The target is an ACT domain-containing protein from Alphaproteobacteria.

Target sequence: MRAERLTPSTASVCSVETPSPVACFSIQADADPSVMPRVLELFAKRGMIPLRWHADLGGRRRDELTIDLQVDGLDRSKAEQIANAIRQMVAVVNVLTSEKSYA

Starting binder sequence: SSELEERLSRIIRRIQRHIEFHGIEDEEEVREFLRSSLKENGIEISEERFQMMLSELLAFQQRAIEERAQ

Backbone model:
């Protein structure tokens, strides 16, 4: 117990200036009811809950599905892996990814 | 063609939505959004047209930044 307390000051110095990035996704898909649950499953199987999730049906015939989401705790490599998995879904047309810092 | 113009307009609107929803402030990311969106949609355009579309997106991005600062 006491040996662990001798190191707390080091941890507080190291983490102050590196805020966690937020991975941002924008997904365009054909309107298919399976898309939203399949996208959510990719995050759920990693133990993740999106910080923000917004979906719209658009287009003249309500045939365009747009999903915008943000998630904590993904590095760039893992976010791109998830984006590529989303791109492989038959109904998905396009995926944009970004990394946002809230410094 | 008018079909091409409609497809390009949809790409612009999607990137604008991405900028707005996520508060994107990095200009290099906007350039990559346009490049990747054209590639994923199988669209080839001239460098001139690319720069015109990019300029429109960057102007939109700047307005969105200013709106959030108010």
């Amino acid at each position: 117990m006491r040996a662990e307390r001798l190191t707390p000051s080091t941890a507080s110095v190291c983490s102050v200036e590196t805020p966690s990035p937020v991975a941002c996704f924008s997904i365009q898909a054909d309107a298919d009811p399976s898309v939203m649950p399949r996208v959510l499953e990719l995050f759920a199987k990693r133990g993740m809950i999106p910080l923000r999730w917004h979906a719209d049906l658009g287009g003249r015939r309500r045939d365009e599905l747009t999903i915008d989401l943000q998630v904590d705790g993904l590095d760039r490599s893992k976010a791109e892996q998830i984006a590529n998995a989303i791109r492989q879904m038959v109904a998905v047309v396009n995926v944009l990814t970004s990394e946002k810092s809230y410094a | 063609s008018s079909e091409l113009e409609e497809r390009l307009s949809r790409i612009i609107r999607r990137i604008q939505r991405h900028i707005e929803f996520h508060g994107i402030e990095d200009e290099e990311e906007v350039r990559e959004f346009l490049r990747s969106s054209l590639k994923e949609n199988g669209i080839e355009i001239s460098e001139e047209r690319f720069q015109m579309m990019l300029s429109e997106l960057l102007a939109f991005q700047q307005r969105a930044i200013e709106e959030r600062a108010q």

All structures and binding outcomes here are computational predictions, and none has been measured.

## H18Q

The first mutant puts glutamine in place of H18 on the binder's helix 1. This histidine hydrogen-bonds to the target's S26 and S98 and rests against S26, L96 and T97, all on strands.

The computed result for H18Q is weaker binding than the starting design, which is kept. The mutant has no reliable placement on the target, so its contacts are unknown. Glutamine can also form hydrogen bonds, but its flexible chain probably cannot combine them with the packing of a flat ring.

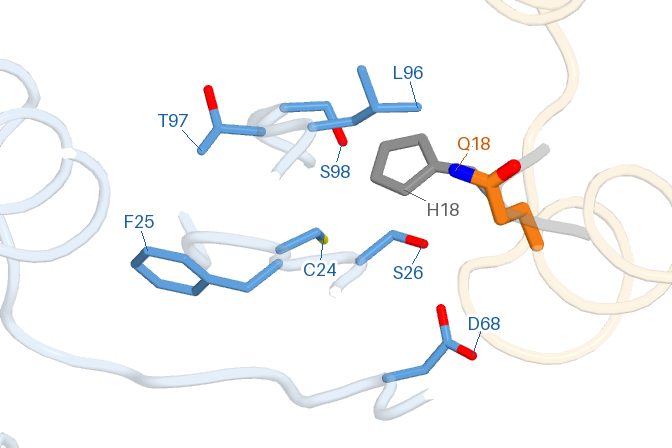
H18Q, with the old side chain in gray, the new one in orange and target residues including S26, L96, T97 and S98 in blue. Throughout, dashed lines are the polar contacts of just the one model drawn; the text counts only contacts that most of the models share.

## H22R and F33W

The binder's H22, on helix 1, becomes arginine, and F33, on helix 2, becomes tryptophan. H22 sits against the target's C24, D68, L69 and Q70 and hydrogen-bonds to S26, Q70 and the F25 backbone, while its own backbone bonds to target K100. F33 leans on target L96.

After H22R and F33W, the modelled interface is plausibly much less stable, and both are dropped. No dependable bound structure emerges. Either larger side chain could crowd its site, but their effects cannot be separated.

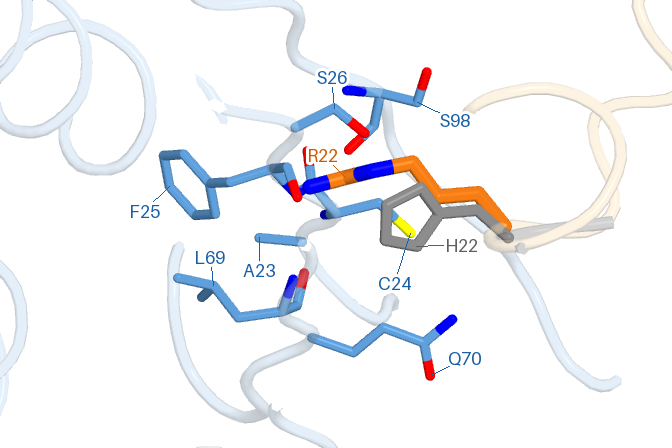
H22R, with the mutant overlaid on the earlier design's pose, among target residues including C24, F25, S26 and Q70.

## I24F and N41L

These edits place hydrophobic side chains at the margins of the interface. The binder's I24, in a loop, only grazes target S98, and its N41, on helix 2, has slight contact with target V93 and N94.

Following I24F and N41L, the complex is predicted to be less stable, so the starting design stays. The binding geometry is uncertain, and the faint original contacts do not explain the loss or show which edit causes it.

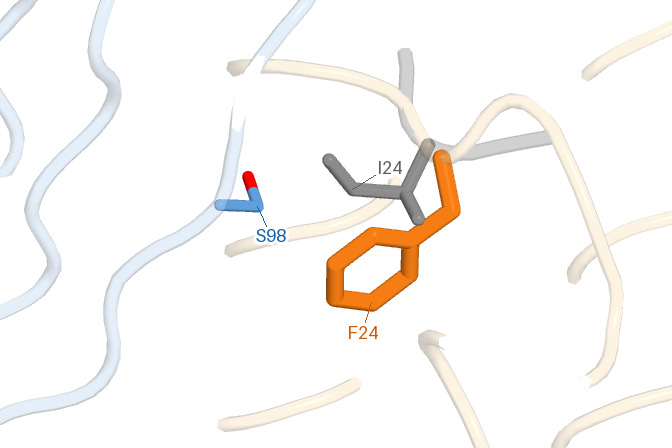
I24F beside target S98.

## F33Y

This edit adds a hydroxyl to the binder's F33, the helix 2 ring that lies against target L96.

Swap in F33Y and the design ends up a weaker binder in the prediction, so phenylalanine is retained. The new contacts cannot be read with confidence. One possibility is that this nonpolar contact has little room for a longer, more polar side chain, which would also fit the loss in the mutant containing F33W.

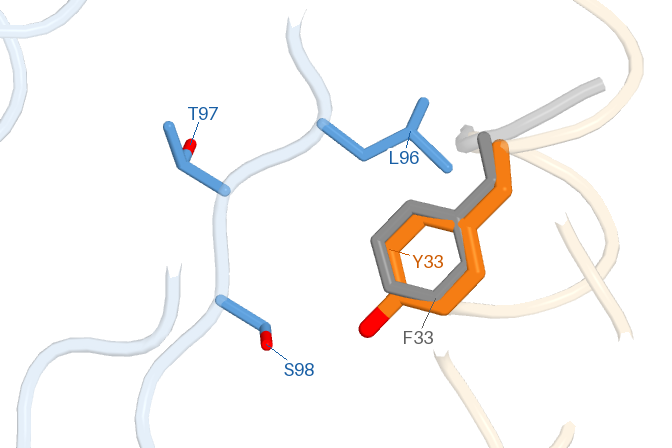
F33Y near target L96, T97 and S98.

## R10K and R17A

Two arginines on the binder's helix 1 change, to lysine and alanine. R10 forms a salt bridge with target E64. R17 forms salt bridges with target D56 and D68, hydrogen-bonds to H54 and lies against T66 and D68.

Introduce R10K and R17A and what you get is essentially no shift in predicted binding, and neither is carried forward. K10 preserves the bridge to target E64, while A17 makes no lasting contact. The binder's R14 gives up a hydrogen bond to target Q28 and settles against T66. R17 may contribute less than its contacts suggest, since exposed salt bridges compete with water, though compensation from K10 or R14 is possible.

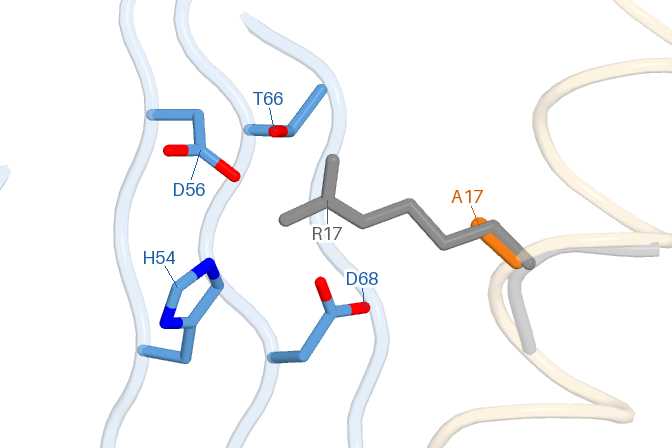
R17A with target H54, D56, T66 and D68.

## H22Q

Here the binder's H22 changes alone, to glutamine. This removes the ring that fits against target C24, D68, L69 and Q70 and hydrogen-bonds to S26, Q70 and the F25 backbone.

For H22Q, the computation gives weaker binding to the target, and histidine stays. The mutant cannot be placed reliably. Together with the mutant containing H22R, this suggests that polarity is not enough and that the site depends on histidine's shape and bonding geometry.

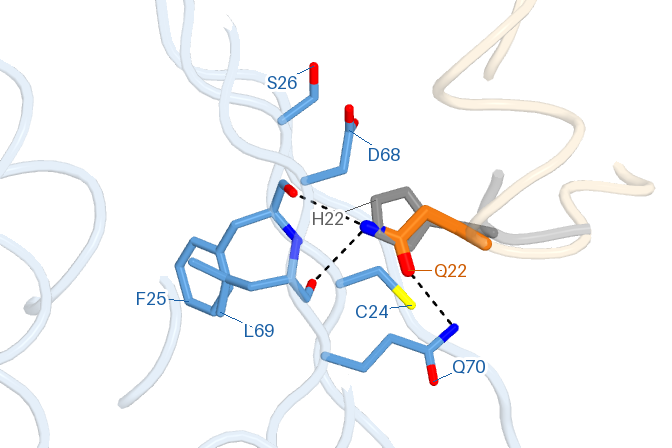
H22Q among target C24, F25, S26, D68, L69 and Q70.

## E40Q

On the binder's helix 2, E40 becomes glutamine, keeping its size but losing its charge. The glutamate forms a salt bridge with R87 on a target helix and hydrogen-bonds to target N94 and the V95 backbone.

The predicted interface after E40Q is plausibly far more stable, making this the best design so far. Q40 hydrogen-bonds to target R87, N94 and the V95 backbone, and also packs against R87 and N94. Elsewhere, binder R14 trades its bond to target Q28 for contact with T66 and a salt bridge with D68, while binder R17 loses its contacts with target D56 and T66.

An amide can both donate and accept hydrogen bonds, which likely suits a strand's backbone better than a carboxylate that only accepts. It also costs less to withdraw from water.

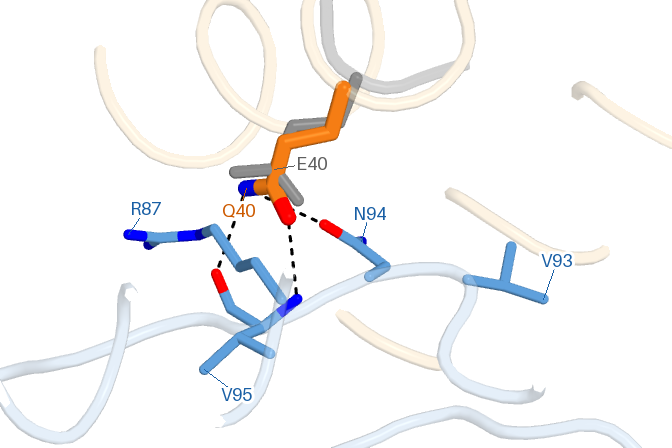
E40Q with target R87, V93, N94 and V95.

## R13Y and H22M

With E40Q in place, two residues on the binder's helix 1 change. R13, which only brushes target E64, becomes tyrosine. H22, still hydrogen-bonded to target S26, Q70 and the F25 backbone, becomes methionine.

Following R13Y and H22M, the modelled complex is much less stable, and both edits are discarded. There is no trustworthy bound arrangement to inspect. Methionine's inability to replace the ring's hydrogen bonds is a likely cause, although R13Y may share responsibility.

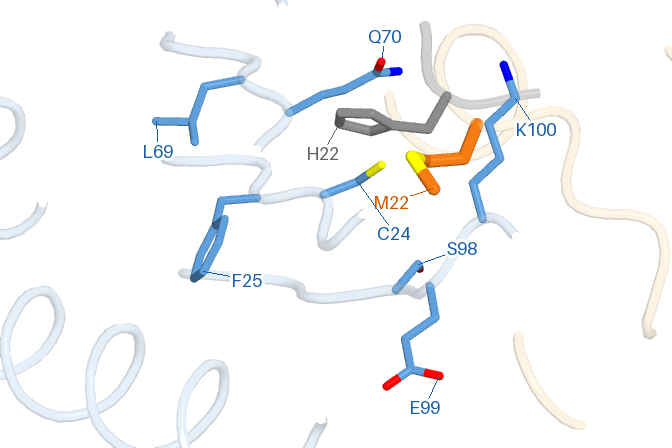
H22M near target residues including C24, F25, Q70 and K100.

## R17E and N41E

This mutant adds a glutamate to each of the binder's first two helices. At this stage R17 retains a salt bridge with target D68, and N41 just reaches target V93 and N94.

Swap in R17E and N41E and the design is expected to be a much stronger binder, so both join E40Q in the best design so far. E17 has no persistent target contact, while E41 rests against target V93. Binder E6 gains a salt bridge with target R60, and binder R14 gains a hydrogen bond to the target's I27 backbone.

The benefit may come from the packing at position 41 or from a resettling of helix 1. Neither edit can be credited alone, and the contacts do not readily explain so large a gain.

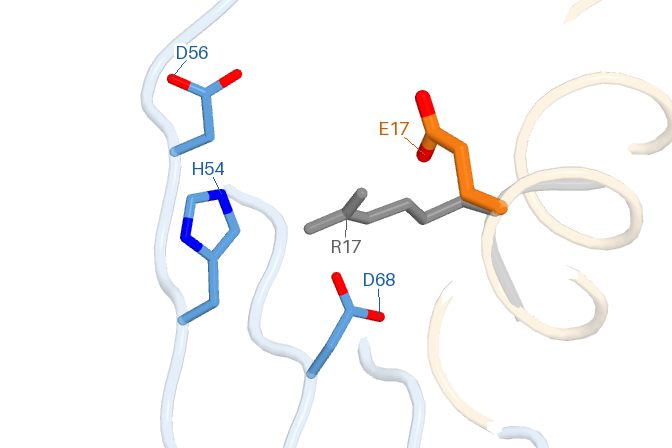
R17E with target H54, D56 and D68.

## R10N and I15F

On the binder's helix 1, R10 shortens to asparagine and I15 grows to phenylalanine. R10 now only skims target Q28 and E64, and I15 has marginal contact with target L96.

Introduce R10N and I15F and the prediction is a steep decline in binding, so neither is kept. The mutant's position on the target is unresolved, and the light original contacts offer little explanation. A bulky ring might disturb the binder's own packing, or the positive charge near target E64 might matter.

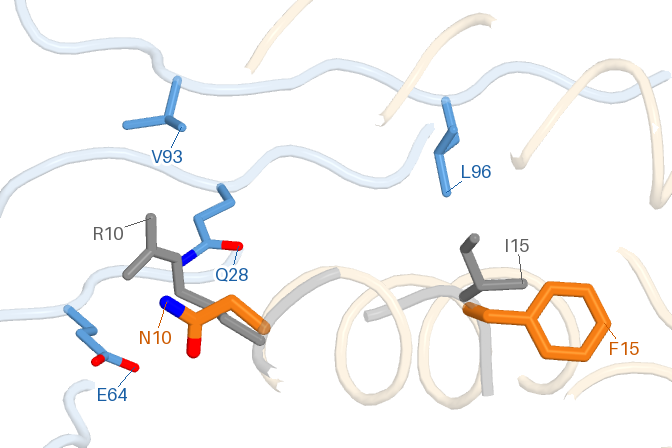
R10N and I15F, superimposed on the earlier design's pose, with target Q28, E64, V93 and L96.

## G23E

The binder's G23, in the loop after helix 1, becomes glutamate. The glycine has no consistent contact with the target.

Computed binding for G23E is about unaltered, and glycine stays. The E23 backbone hydrogen-bonds to target K100, while binder E6 loses its bridge to target R60. These changes may offset each other, and the added carboxylate finds no steady partner.

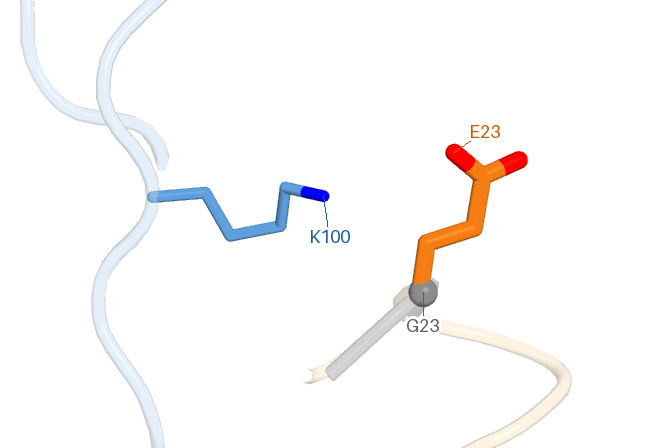
G23E beside target K100.

## F21E and S37T

The binder's F21, on helix 1, becomes glutamate, and S37, on helix 2, becomes threonine. F21 lies across target R52, H54 and D68, and S37 hydrogen-bonds to target N94.

After F21E and S37T, the computed interface is plausibly far less stable, and both are rejected. No convincing bound structure is available. Glutamate removes a broad ring and could bring negative charge near target D68, while threonine adds bulk near N94, so either might be responsible.

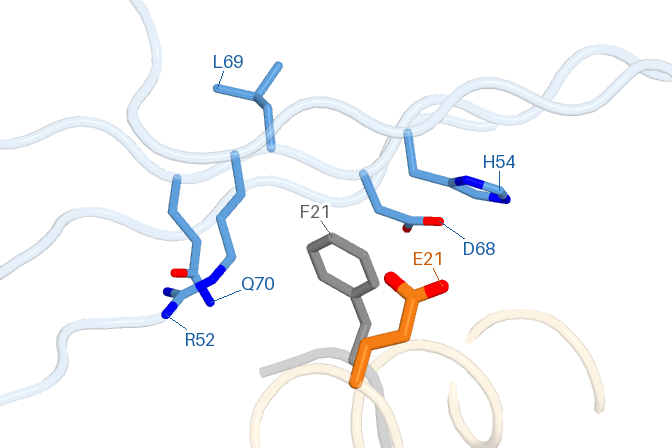
F21E, with the mutant laid over the earlier design's pose, near target residues including R52, H54 and D68.

## Q40H

Histidine replaces the binder's Q40, which hydrogen-bonds to target R87, N94 and the V95 backbone.

Following Q40H, the complex is predicted to be much less stable, so glutamine remains. H40 still touches target N94, but it bonds to the V93 backbone instead and loses R87. Several other binder contacts disappear: R14 with target D68, S37 with target N94 and E41 with target V93. Binder H22 gains packing against target D68 and L69.

The rigid ring probably cannot match glutamine's reach and bonding pattern. Since glutamate also fares worse, the site appears to prefer a neutral amide.

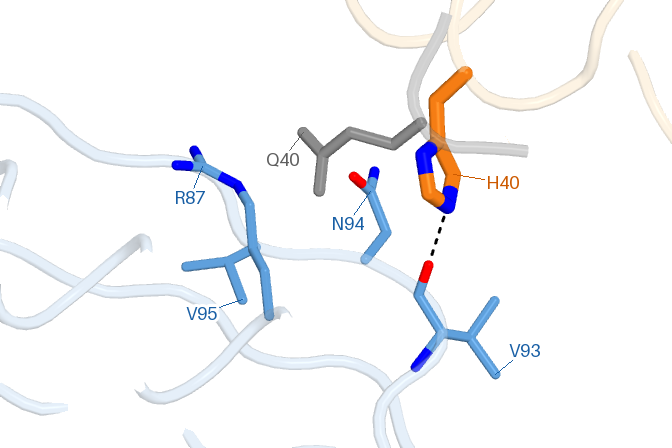
Q40H with target R87, V93, N94 and V95.

## S37T

This mutant makes S37T alone, adding a methyl group to the binder serine that hydrogen-bonds to target N94.

Swap in S37T and the model gives a far weaker binder, so serine is kept. The new contacts are uncertain. Because threonine retains a hydroxyl, the likely problem is its branch, which could crowd the interface or sit poorly in the helix. S37T is enough to produce a large loss, so its earlier pairing with F21E says little about glutamate at position 21.

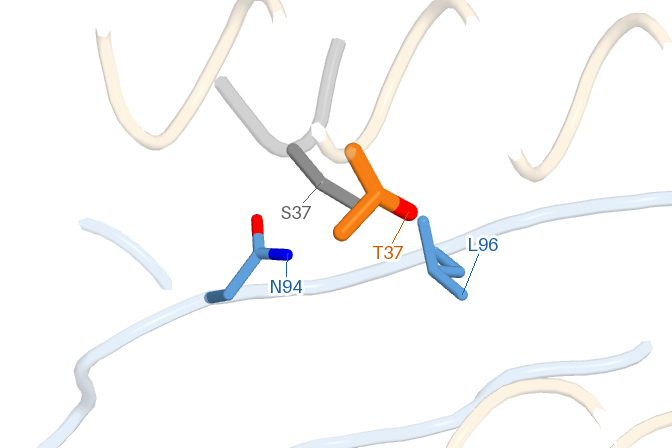
S37T near target N94 and L96.

## F21Y

The binder's F21 becomes tyrosine, adding a hydroxyl to the ring that covers target R52, H54 and D68.

Introduce F21Y and what you get is a decline in predicted binding, and the edit is dropped. Y21 keeps contact with target H54 and D68 but loses R52. Binder H22 gains contact with target D68, and binder E6 loses its bridge to target R60. The hydroxyl forms no evident hydrogen bond to the target and may push the ring out of its preferred position.

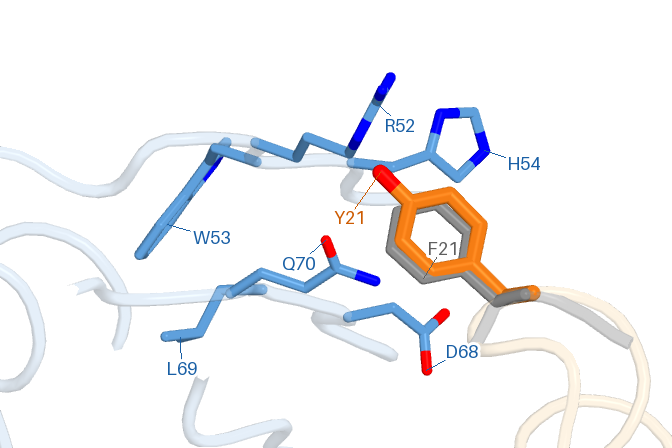
F21Y among target residues including R52, H54 and D68.

## R14F

On the binder's helix 1, R14 becomes phenylalanine. The arginine lies against target Q28 and T66, hydrogen-bonds to the I27 backbone and forms a salt bridge with D68.

R14F is computed to bind the target more tightly and becomes part of the best design so far. F14 packs against target S26, I27, Q28, T66, N94 and L96. Binder E17 now touches target D68, bringing like charges close, and the salt bridges from binder E6 to target R60 and from binder R13 to target E64 are lost.

Broad coverage of the sheet apparently outweighs these costs. Even a patch rich in polar residues can offer a good surface for an aromatic ring.

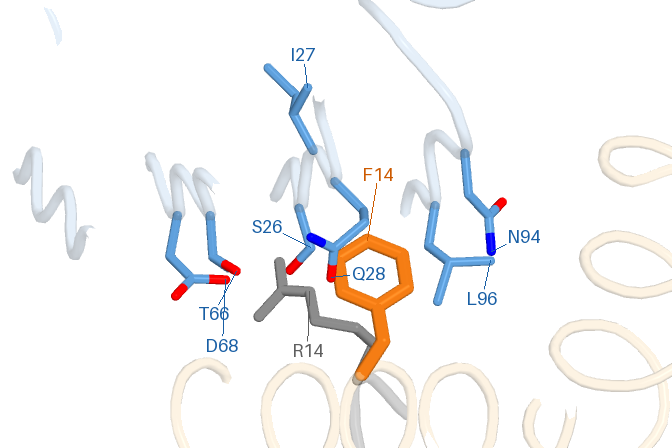
R14F with target S26, I27, Q28, T66, D68, N94 and L96.

## Q62E

This edit adds a negative charge on the binder's helix 3, where Q62 makes no sustained contact with the target.

The modelled interface after Q62E is plausibly as stable as before, and the edit is not adopted. E62 also stays clear of the target, which probably explains the lack of effect.

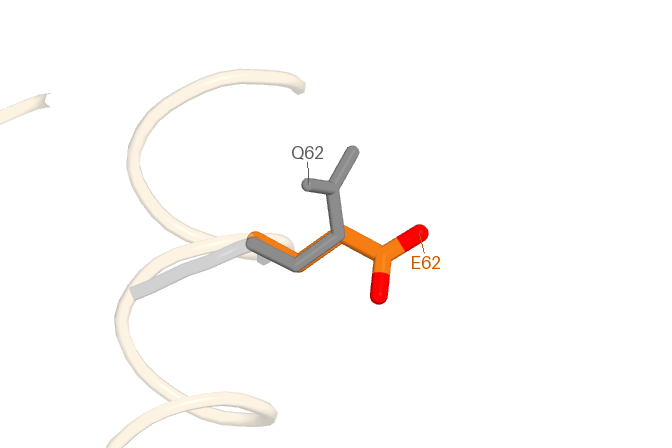
Q62E, with no target residue close enough to be drawn.

## The final design and what the target favors

The best design overall carries R14F, R17E, E40Q and N41E. It has a confidently modelled interface and is predicted to bind far better than the start.

Final binder sequence: SSELEERLSRIIRFIQEHIEFHGIEDEEEVREFLRSSLKQEGIEISEERFQMMLSELLAFQQRAIEERAQ

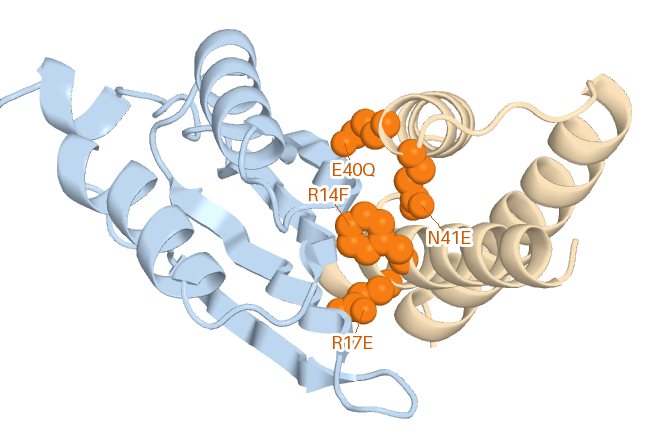
The whole final complex, with the target in pale blue, the binder in pale orange and the side chains that differ from the start as orange spheres.

On the binder's helix 1, the predictions favor rings laid against the target's strands. Phenylalanine suits position 14, over target S26 to Q28, T66, N94 and L96, and position 21, over target R52, H54 and D68. Histidine suits positions 18 and 22, where packing combines with hydrogen bonds around target S26, Q70 and S98.

On helix 2, they favor phenylalanine at 33 against target L96, a small serine at 37 beside target N94, and glutamine at 40 to engage target R87, N94 and the V95 backbone. Glutamates at binder positions 17 and 41 are favored as a pair, with their separate roles unresolved. Adding glutamate at 23 or 62 makes little predicted difference.

The predictions argue against several seemingly conservative binder edits: glutamine for either interface histidine, tyrosine at 21 or 33, and especially threonine at 37. At position 40, they strongly disfavor both glutamate and histidine in place of the neutral amide.